Reading a nanobody interface on holo-[acyl-carrier-protein] synthase

The target is bacterial holo-[acyl-carrier-protein] synthase, the enzyme that attaches a phosphopantetheine arm to acyl carrier protein. The site is a mostly helical surface with a mix of charged, polar and hydrophobic side chains, and the binder is a nanobody.

Target sequence: MIILNNFYPGVDIVDVDRIKSSIEKYQDKFLSKVFNKEEQDYCNSKSNPFIHFSGKFAAKEAVMKAVYSSKKLNSISFKDISIINDKNGVPIVFINGNSEKSINISISHTNDQAIAFAILKEK

Starting nanobody: QLQLVESGGGLVQAGGSLRLSCTASGSARWMGWFRQGPGKEREFVASIRLGDGTTYYVDSVKGRFTISRDNAKNTLYLQMNSLKSEDTAVYYCAASNGATIFVNIHWGKGTRVTVSS

A model of the two together, with the target as the first chain:
Amino acid sequence: MIILNNFYPGVDIVDVDRIKSSIEKYQDKFLSKVFNKEEQDYCNSKSNPFIHFSGKFAAKEAVMKAVYSSKKLNSISFKDISIINDKNGVPIVFINGNSEKSINISISHTNDQAIAFAILKEK
Amino acid sequence: QLQLVESGGGLVQAGGSLRLSCTASGSARWMGWFRQGPGKEREFVASIRLGDGTTYYVDSVKGRFTISRDNAKNTLYLQMNSLKSEDTAVYYCAASNGATIFVNIHWGKGTRVTVSS
């Protein structure tokens, strides 16, 4: 029998308009606080970048929730987490610049909302 | 105050090429191109950050379209190759002093591109 108490989920849902408004109001200050250059380049290449910014924002929130639930880290922030897409478009989690194999994520969206799910597998 | 004047639109056969131009009356942090096809919303095509030349392209035009700038002429170009009927649209020059091309956009009046089979 698989012991499921080794898995710590996190989920977050974000209104795209909230992220759009934050970018419009705070511009570089918001973008540089939340997203690194690679993430910004990815989103800015899309026909509706606000959906993709919202997806990555939700993914970082989901990762933080999963990490806090596991009690592995007491302090983790947006700047510590990067969501980088591989050649197939699969989002991969990096923490402090290192690929984090213990955390897998999935991101979905509509025109109005983005949702992300993270699951942390403790050894 | 910032004025953008597009030119170079026209009728072209599928597989053909066309070069759009946009002359700006002032400076901007970003310049780019958007398009609006029949019955569709205006969509992003390409942009360039004028300070360092960084470019972005929507996936549907990568490898076919090239955005460039002639600083001496204050002119933005869009070289469109391997044109498809789906590229038929009014093309708008855009400029912004915001954090991305998508923020506080100034628009040109547009130039029509028609791709026939």

Numbering runs sequentially along each chain and follows no antibody scheme. On the target, the site comprises I23, E24, D28, L31, K37, D41, N44, S45, P49, F50 and F53 in helices, with Q27, K46 and S47 in loops. All structures and outcomes here come from computation, and none is measured.

In the starting model, nanobody R29 in CDR1 forms a salt bridge with target D28. Just past CDR2, nanobody Y56 hydrogen bonds to target D41, nanobody V58 rests on target S47, and nanobody D59 pairs with target K46. Nanobody R49 sits near another positive charge, target K37. CDR3 reaches the target through A99 and F102.

Every substitution is in the nanobody, and each variant is compared with the parent, meaning the best design so far.

Q: What happens with T to L at position 100 and V to H at position 103?

A: Predicted affinity decreases sharply. In the parent, these CDR3 residues only graze the target, T100 at target L31 and N44, and V103 at target I23, E24 and Q27. The variant cannot be placed reliably, so its contacts cannot show which substitution is responsible. The starting design remains the parent.

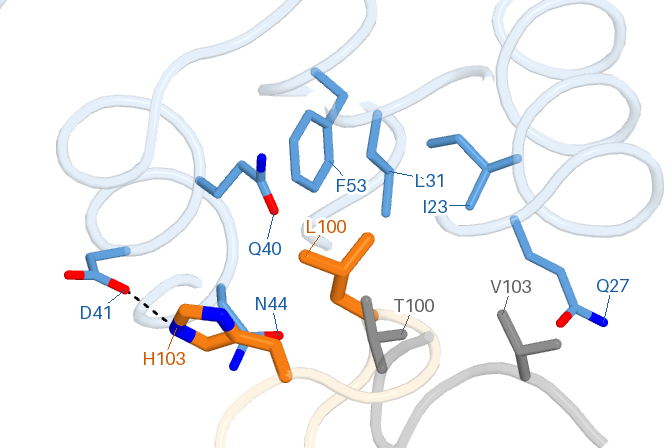
T to L at position 100 and V to H at position 103 near target I23, Q27, L31 and F53, with old side chains gray, new ones orange and target residues blue. Here and below, any dashes link polar atoms that lie close in one sampled model; the description keeps to bonds found in a majority of the models.

Q: How does F to S at position 102 fare alongside V to H at position 103?

A: Predicted binding is much weaker. The ring of nanobody F102 lies against target P49 and F50, a hydrophobic surface that a small, polar serine is unlikely to cover. The variant has no dependable binding position, however, and the histidine may also contribute.

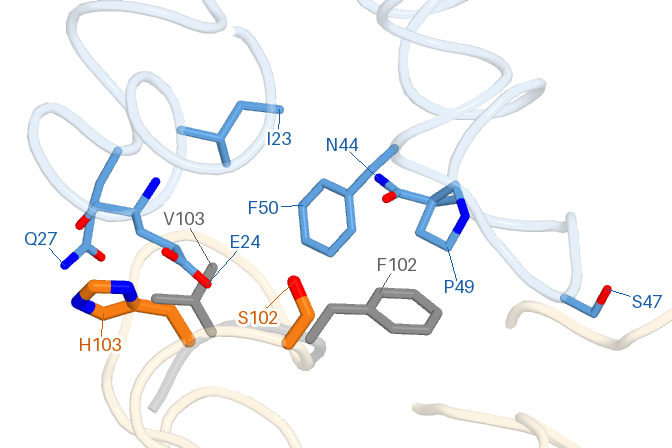
F to S at position 102 and V to H at position 103, overlaid on the parent's pose near target I23, E24, P49 and F50.

Q: What about Y to R at position 56 with V to A at position 103?

A: The pair is predicted to be very damaging. Besides its hydrogen bond, nanobody Y56 lays its ring against target D41 and N44. Arginine could in principle pair with the aspartate, but no convincing complex emerges. Alanine also shortens a lightly engaged side chain, and the two effects cannot be separated.

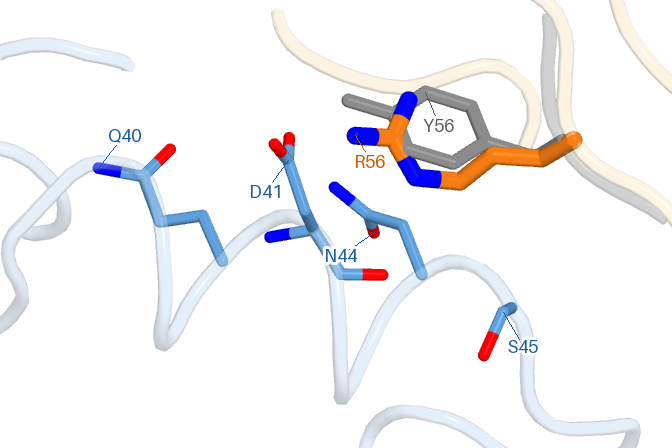
Y to R at position 56, overlaid on the parent's pose beside target Q40, D41, N44 and S45.

Q: What follows from R to W at position 29 and Y to G at position 56?

A: Predicted affinity is far lower. Tryptophan lacks the charge for the salt bridge to target D28, and glycine has no side chain to offer target D41 and N44. Removing both anchors plausibly explains why the nanobody's placement becomes uncertain.

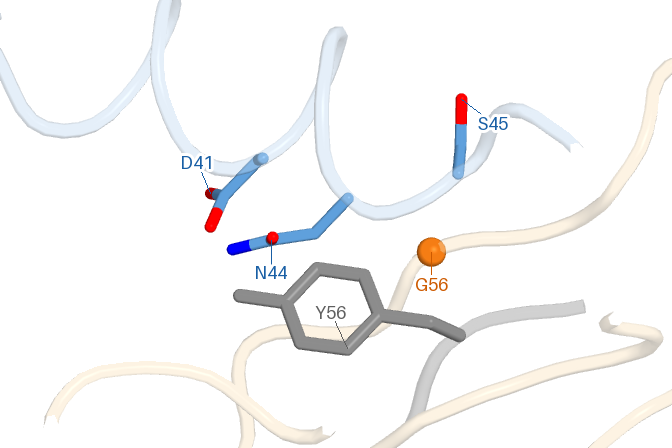
Y to G at position 56, with target D41, N44 and S45.

Q: How does the design respond to Y to D at position 56 and N to F at position 104?

A: Predicted binding is far weaker, with no trustworthy arrangement of the two chains. Aspartate would put a negative charge where the tyrosine meets target D41, so repulsion may play a part. Nanobody N104 only brushes target Q27 in the parent, and the effect of a bulky ring there is unresolved.

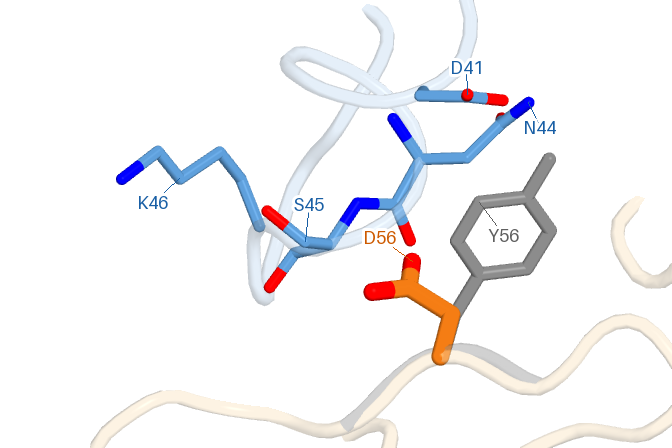
Y to D at position 56, superimposed on the parent's pose near target D41, N44, S45 and K46.

Q: And Y to K at position 56 with A to L at position 99?

A: Predicted affinity decreases greatly. Nanobody A99 nestles against target Q27 and D28 and makes a backbone hydrogen bond to that glutamine. Leucine may crowd this close approach, while lysine gives up the ring that meets target D41 and N44. The model is too uncertain to confirm either idea.

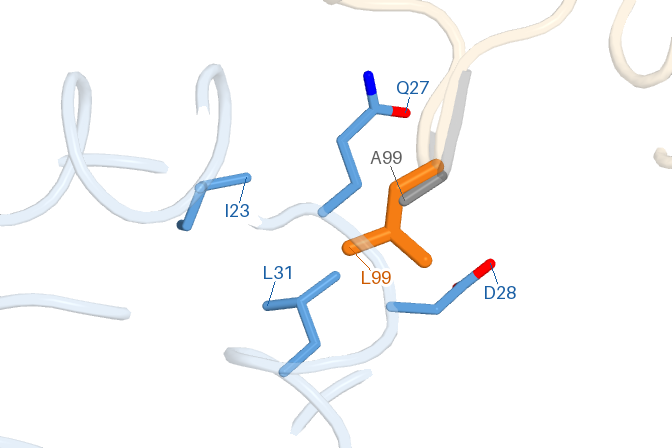
A to L at position 99, overlaid on the parent's pose among target I23, Q27, D28 and L31.

Q: What do Y to F at position 56 and T to R at position 100 do?

A: Together they are predicted to be severely damaging. Phenylalanine keeps the ring but lacks a hydroxyl to offer target D41. Arginine brings a long, charged side chain to a spot near hydrophobic target L31. Either could be why the nanobody finds no settled position.

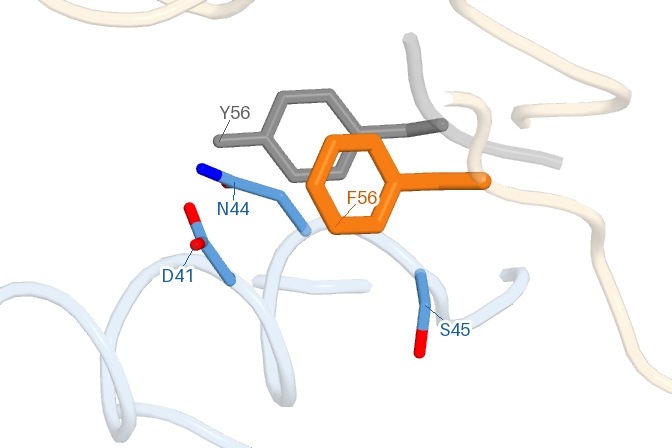
Y to F at position 56 beside target D41, N44 and S45.

Q: What does A to S at position 99 do alone?

A: Predicted affinity is much lower, and the binding geometry becomes unreliable. Serine adds only a hydroxyl and could in principle keep the backbone bond to target Q27, so the contacts do not readily explain so large a loss. The fit against target Q27 and D28 may simply be exacting.

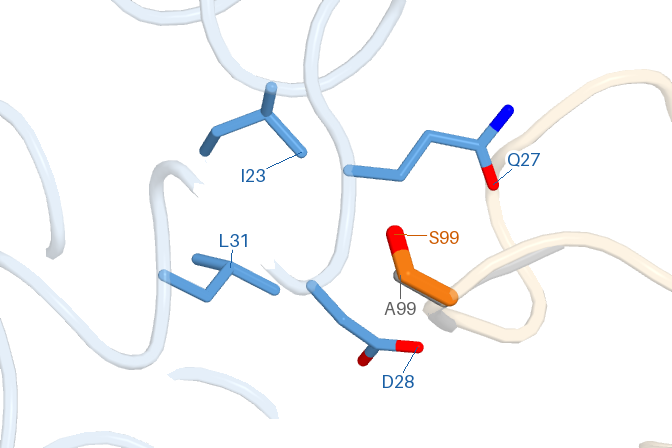
A to S at position 99, superimposed on the parent's pose near target I23, Q27, D28 and L31.

Q: How does F to I at position 102 compare with the parent?

A: Predicted binding is weaker. Isoleucine is still hydrophobic, but it replaces the flat ring on target P49 and F50 with a smaller, branched group. Although the new contacts are uncertain, this suggests that size or aromatic shape matters here.

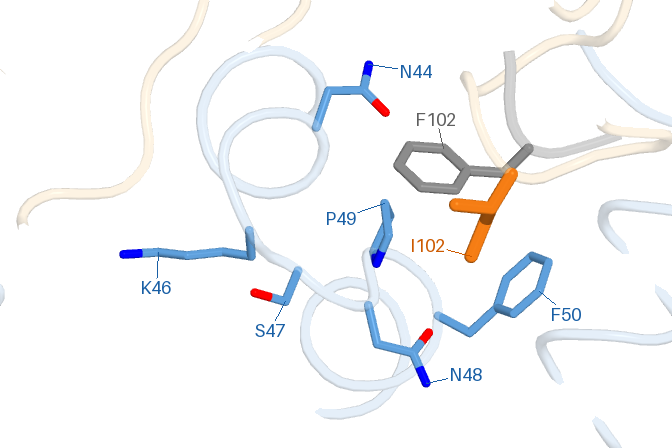
F to I at position 102, with target S47, P49 and F50.

Q: What is the effect of V to H at position 103 by itself?

A: Predicted affinity decreases steeply. The valine only skims target I23, E24 and Q27, yet the larger, more polar histidine leaves no well-defined complex. This substitution could therefore account for both earlier losses that include it, leaving its partners' effects open.

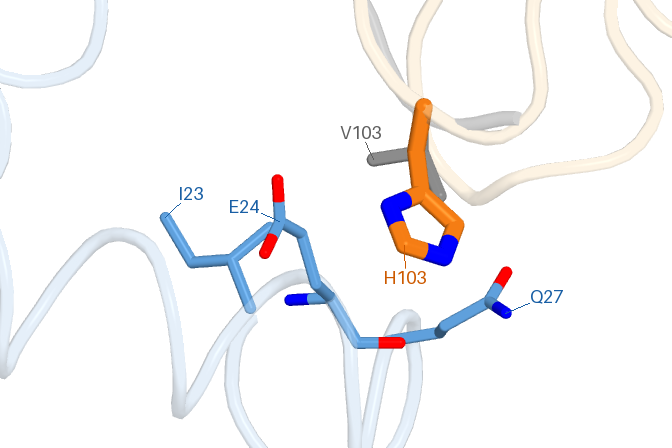
V to H at position 103, overlaid on the parent's pose beside target I23, E24 and Q27.

Q: What if Y to H at position 56 accompanies F to I at position 102?

A: Predicted affinity is lower, as with the isoleucine alone. The pair alters the rings facing target D41 and N44 and target P49 and F50, and the resulting placement is doubtful. Histidine offers no evident rescue, though its own cost is unclear.

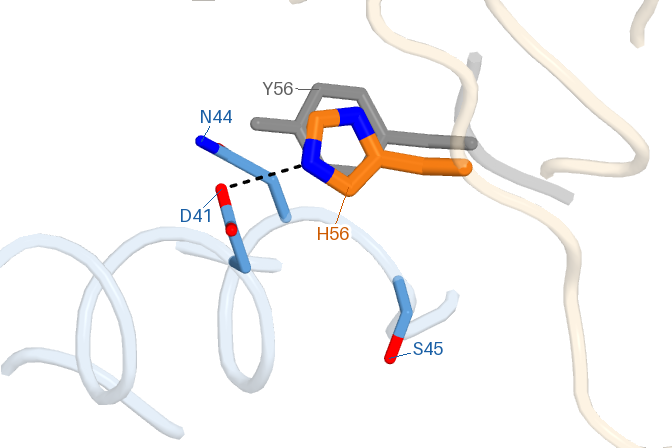
Y to H at position 56 near target D41, N44 and S45.

Q: What comes of Y to S at position 56 and A to Y at position 99?

A: The combination is predicted to be highly damaging. Serine probably cannot span target D41 and N44 as tyrosine does, and a large ring may not fit where alanine meets target Q27 and D28. No reliable complex results, and the starting design is still the parent.

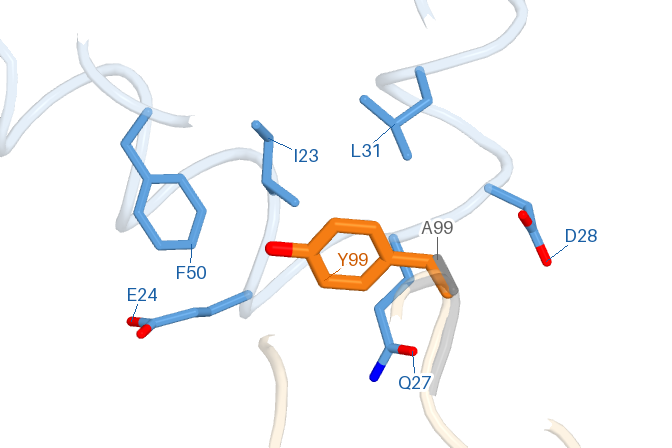
A to Y at position 99, superimposed on the parent's pose near target I23, Q27, D28 and L31.

Q: How does T to L at position 100 fare with V to I at position 103?

A: Predicted affinity increases greatly, and this variant becomes the parent. Where threonine hardly reaches the surface, nanobody L100 settles against target I23, L31, F50 and F53. Nanobody I103 turns a glancing contact into packing against target I23 and E24.

Burying more hydrophobic surface is the likely benefit, though neither substitution can take sole credit. The same leucine appears in the first variant, beside histidine, which shows why a poor result for a pair need not rule out both members.

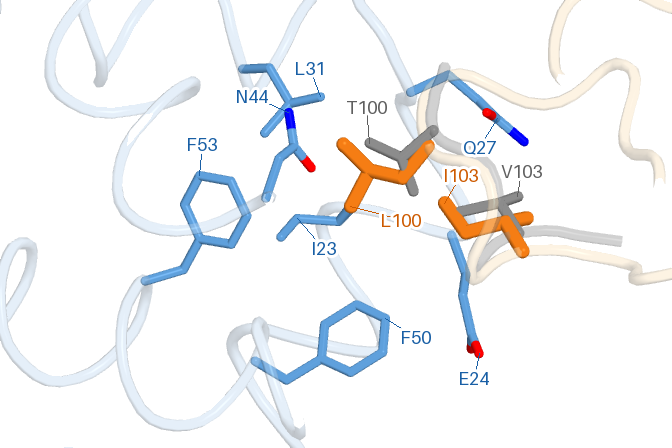
T to L at position 100 and V to I at position 103, with target I23, E24, L31, F50 and F53.

Q: What happens with I to L at position 101?

A: Predicted binding is stronger, and the substitution is carried forward. Neither side chain makes a lasting contact with the target, so direct contacts do not explain the gain. Neighbouring nanobody F102 now also touches target S47, which may reflect a small adjustment of CDR3.

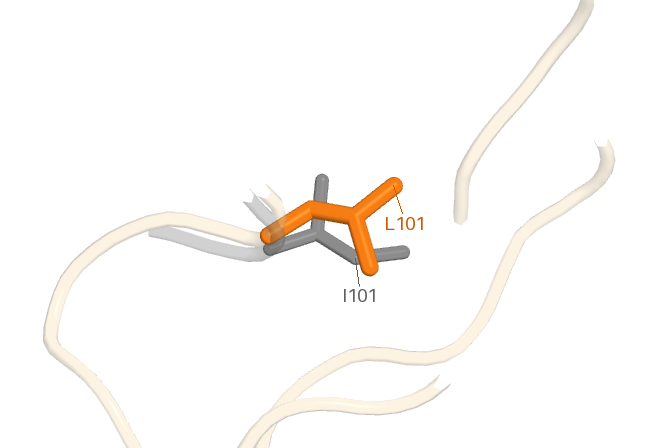
I to L at position 101, with no target residue near enough to be drawn.

Q: What about R to I at position 29 and L to M at position 100?

A: Predicted affinity is far lower. Nanobody I29 loses the salt bridge to target D28 and makes no consistent contact in its place. Nanobody M100 keeps all of leucine's partners and adds target P49, so the missing bridge is the likelier cause, though it is not tested alone. Elsewhere, nanobody F102 leaves target S47, and nanobody R49 is no longer near target K37, but any relief of charge repulsion does not make up the loss.

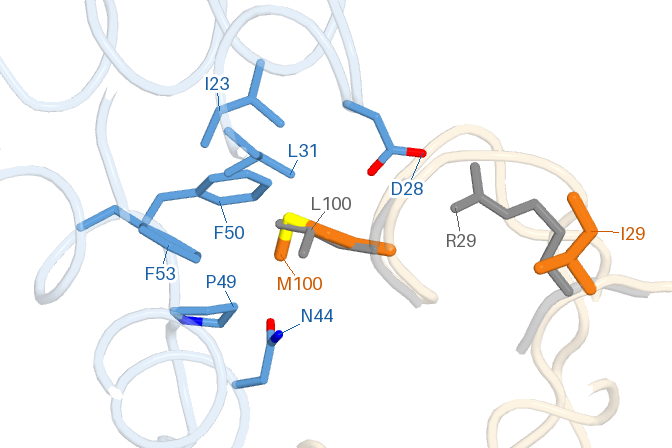
L to M at position 100 and R to I at position 29, with target I23, D28, L31, P49, F50 and F53.

Q: How does the design respond to F to H at position 102?

A: Predicted affinity decreases. Histidine still lies on target P49 and F50, and exchanges packing against target S47 for a hydrogen bond to its backbone. That bond apparently does not compensate for putting a smaller, more polar ring on a hydrophobic surface.

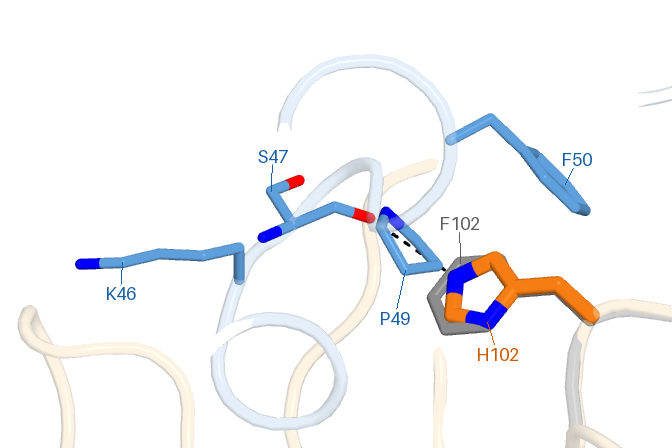
F to H at position 102 beside target K46, S47, P49 and F50.

Q: What does Y to N at position 56 do?

A: It is predicted to be damaging. Asparagine hydrogen bonds to the backbone of target D41 and touches target N44 and S45, but loses tyrosine's packing against that aspartate. Nanobody T54 gains a hydrogen bond to target K37, while nanobody F102 loses contact with target S47. With position 56 changed alone, the result suggests that tyrosine's reach and broad ring are worth more than these replacement contacts.

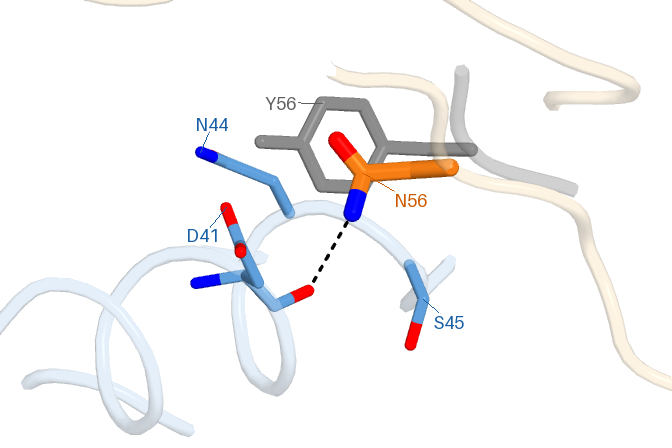
Y to N at position 56, with target D41, N44 and S45.

Q: What follows from Y to H at position 56 and I to F at position 103?

A: Predicted binding is much weaker, and the nanobody's position becomes uncertain. Phenylalanine may be too bulky where isoleucine meets target I23 and E24, in keeping with the earlier result for a histidine ring at 103. The tyrosine's contacts with target D41 and N44 are also at stake, so the cause may be shared.

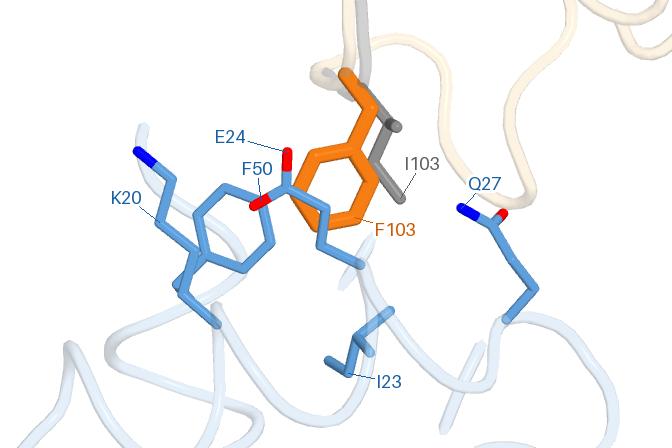
I to F at position 103 near target K20, I23, E24, Q27 and F50.

Q: How does T to S at position 54 fare with F to W at position 102?

A: The pair is predicted to be advantageous, and both substitutions are kept. In CDR2, S54 just brushes target K37, where threonine has no persistent contact. Nanobody W102 lies on target P49 and F50, without phenylalanine's contact to target S47. A broader aromatic face may cover that patch better, which fits the other results at 102, but the serine could also contribute.

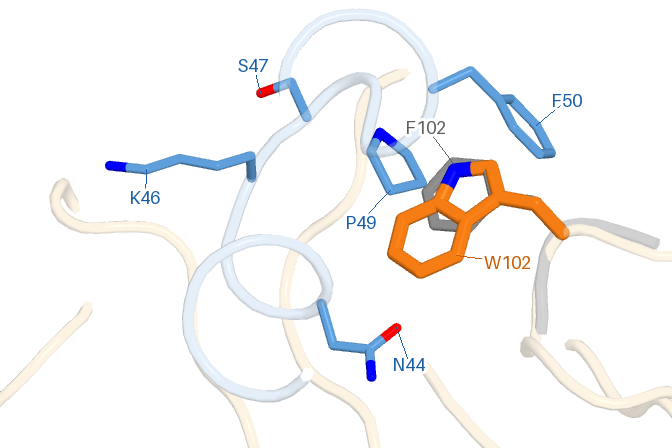
F to W at position 102, with target N44, K46, S47, P49 and F50.

This last variant is the best overall, with a confidently modelled interface and far higher predicted affinity than the start. It carries T to S at position 54, T to L at position 100, I to L at position 101, F to W at position 102 and V to I at position 103.

Final nanobody: QLQLVESGGGLVQAGGSLRLSCTASGSARWMGWFRQGPGKEREFVASIRLGDGSTYYVDSVKGRFTISRDNAKNTLYLQMNSLKSEDTAVYYCAASNGALLWINIHWGKGTRVTVSS

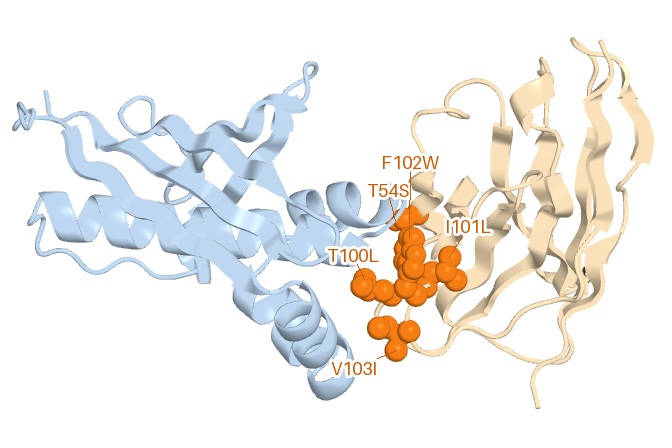
The whole final complex, with the target pale blue, the nanobody pale orange and side chains that differ from the start as orange spheres.

Against this target, the predictions favor a hydrophobic CDR3 with closely matched shapes. That means leucine at 100 for target I23, L31, F50 and F53, a large aromatic at 102 for target P49 and F50, and a branched aliphatic at 103, where isoleucine ends up against target E24 and F50. They also favor alanine at 99 beside target Q27 and D28, and leucine at 101, probably for indirect reasons.

Around that core, the favored design keeps its polar anchors: nanobody R29 with target D28, nanobody Y56 with target D41 and N44, and nanobody D59 with target K46. Nanobody W30 and F44 add packing against target N44 and S45 respectively, although these two and nanobody D59 are never varied.

The clearest things to avoid, each predicted to be damaging alone, are serine at 99, histidine at 103, isoleucine or histidine at 102, and asparagine at 56. Paired substitutions also caution against bulk at 99, phenylalanine at 103 and losing the positive charge at 29, and no variant that replaces the tyrosine at 56 is predicted to bind as well as its parent.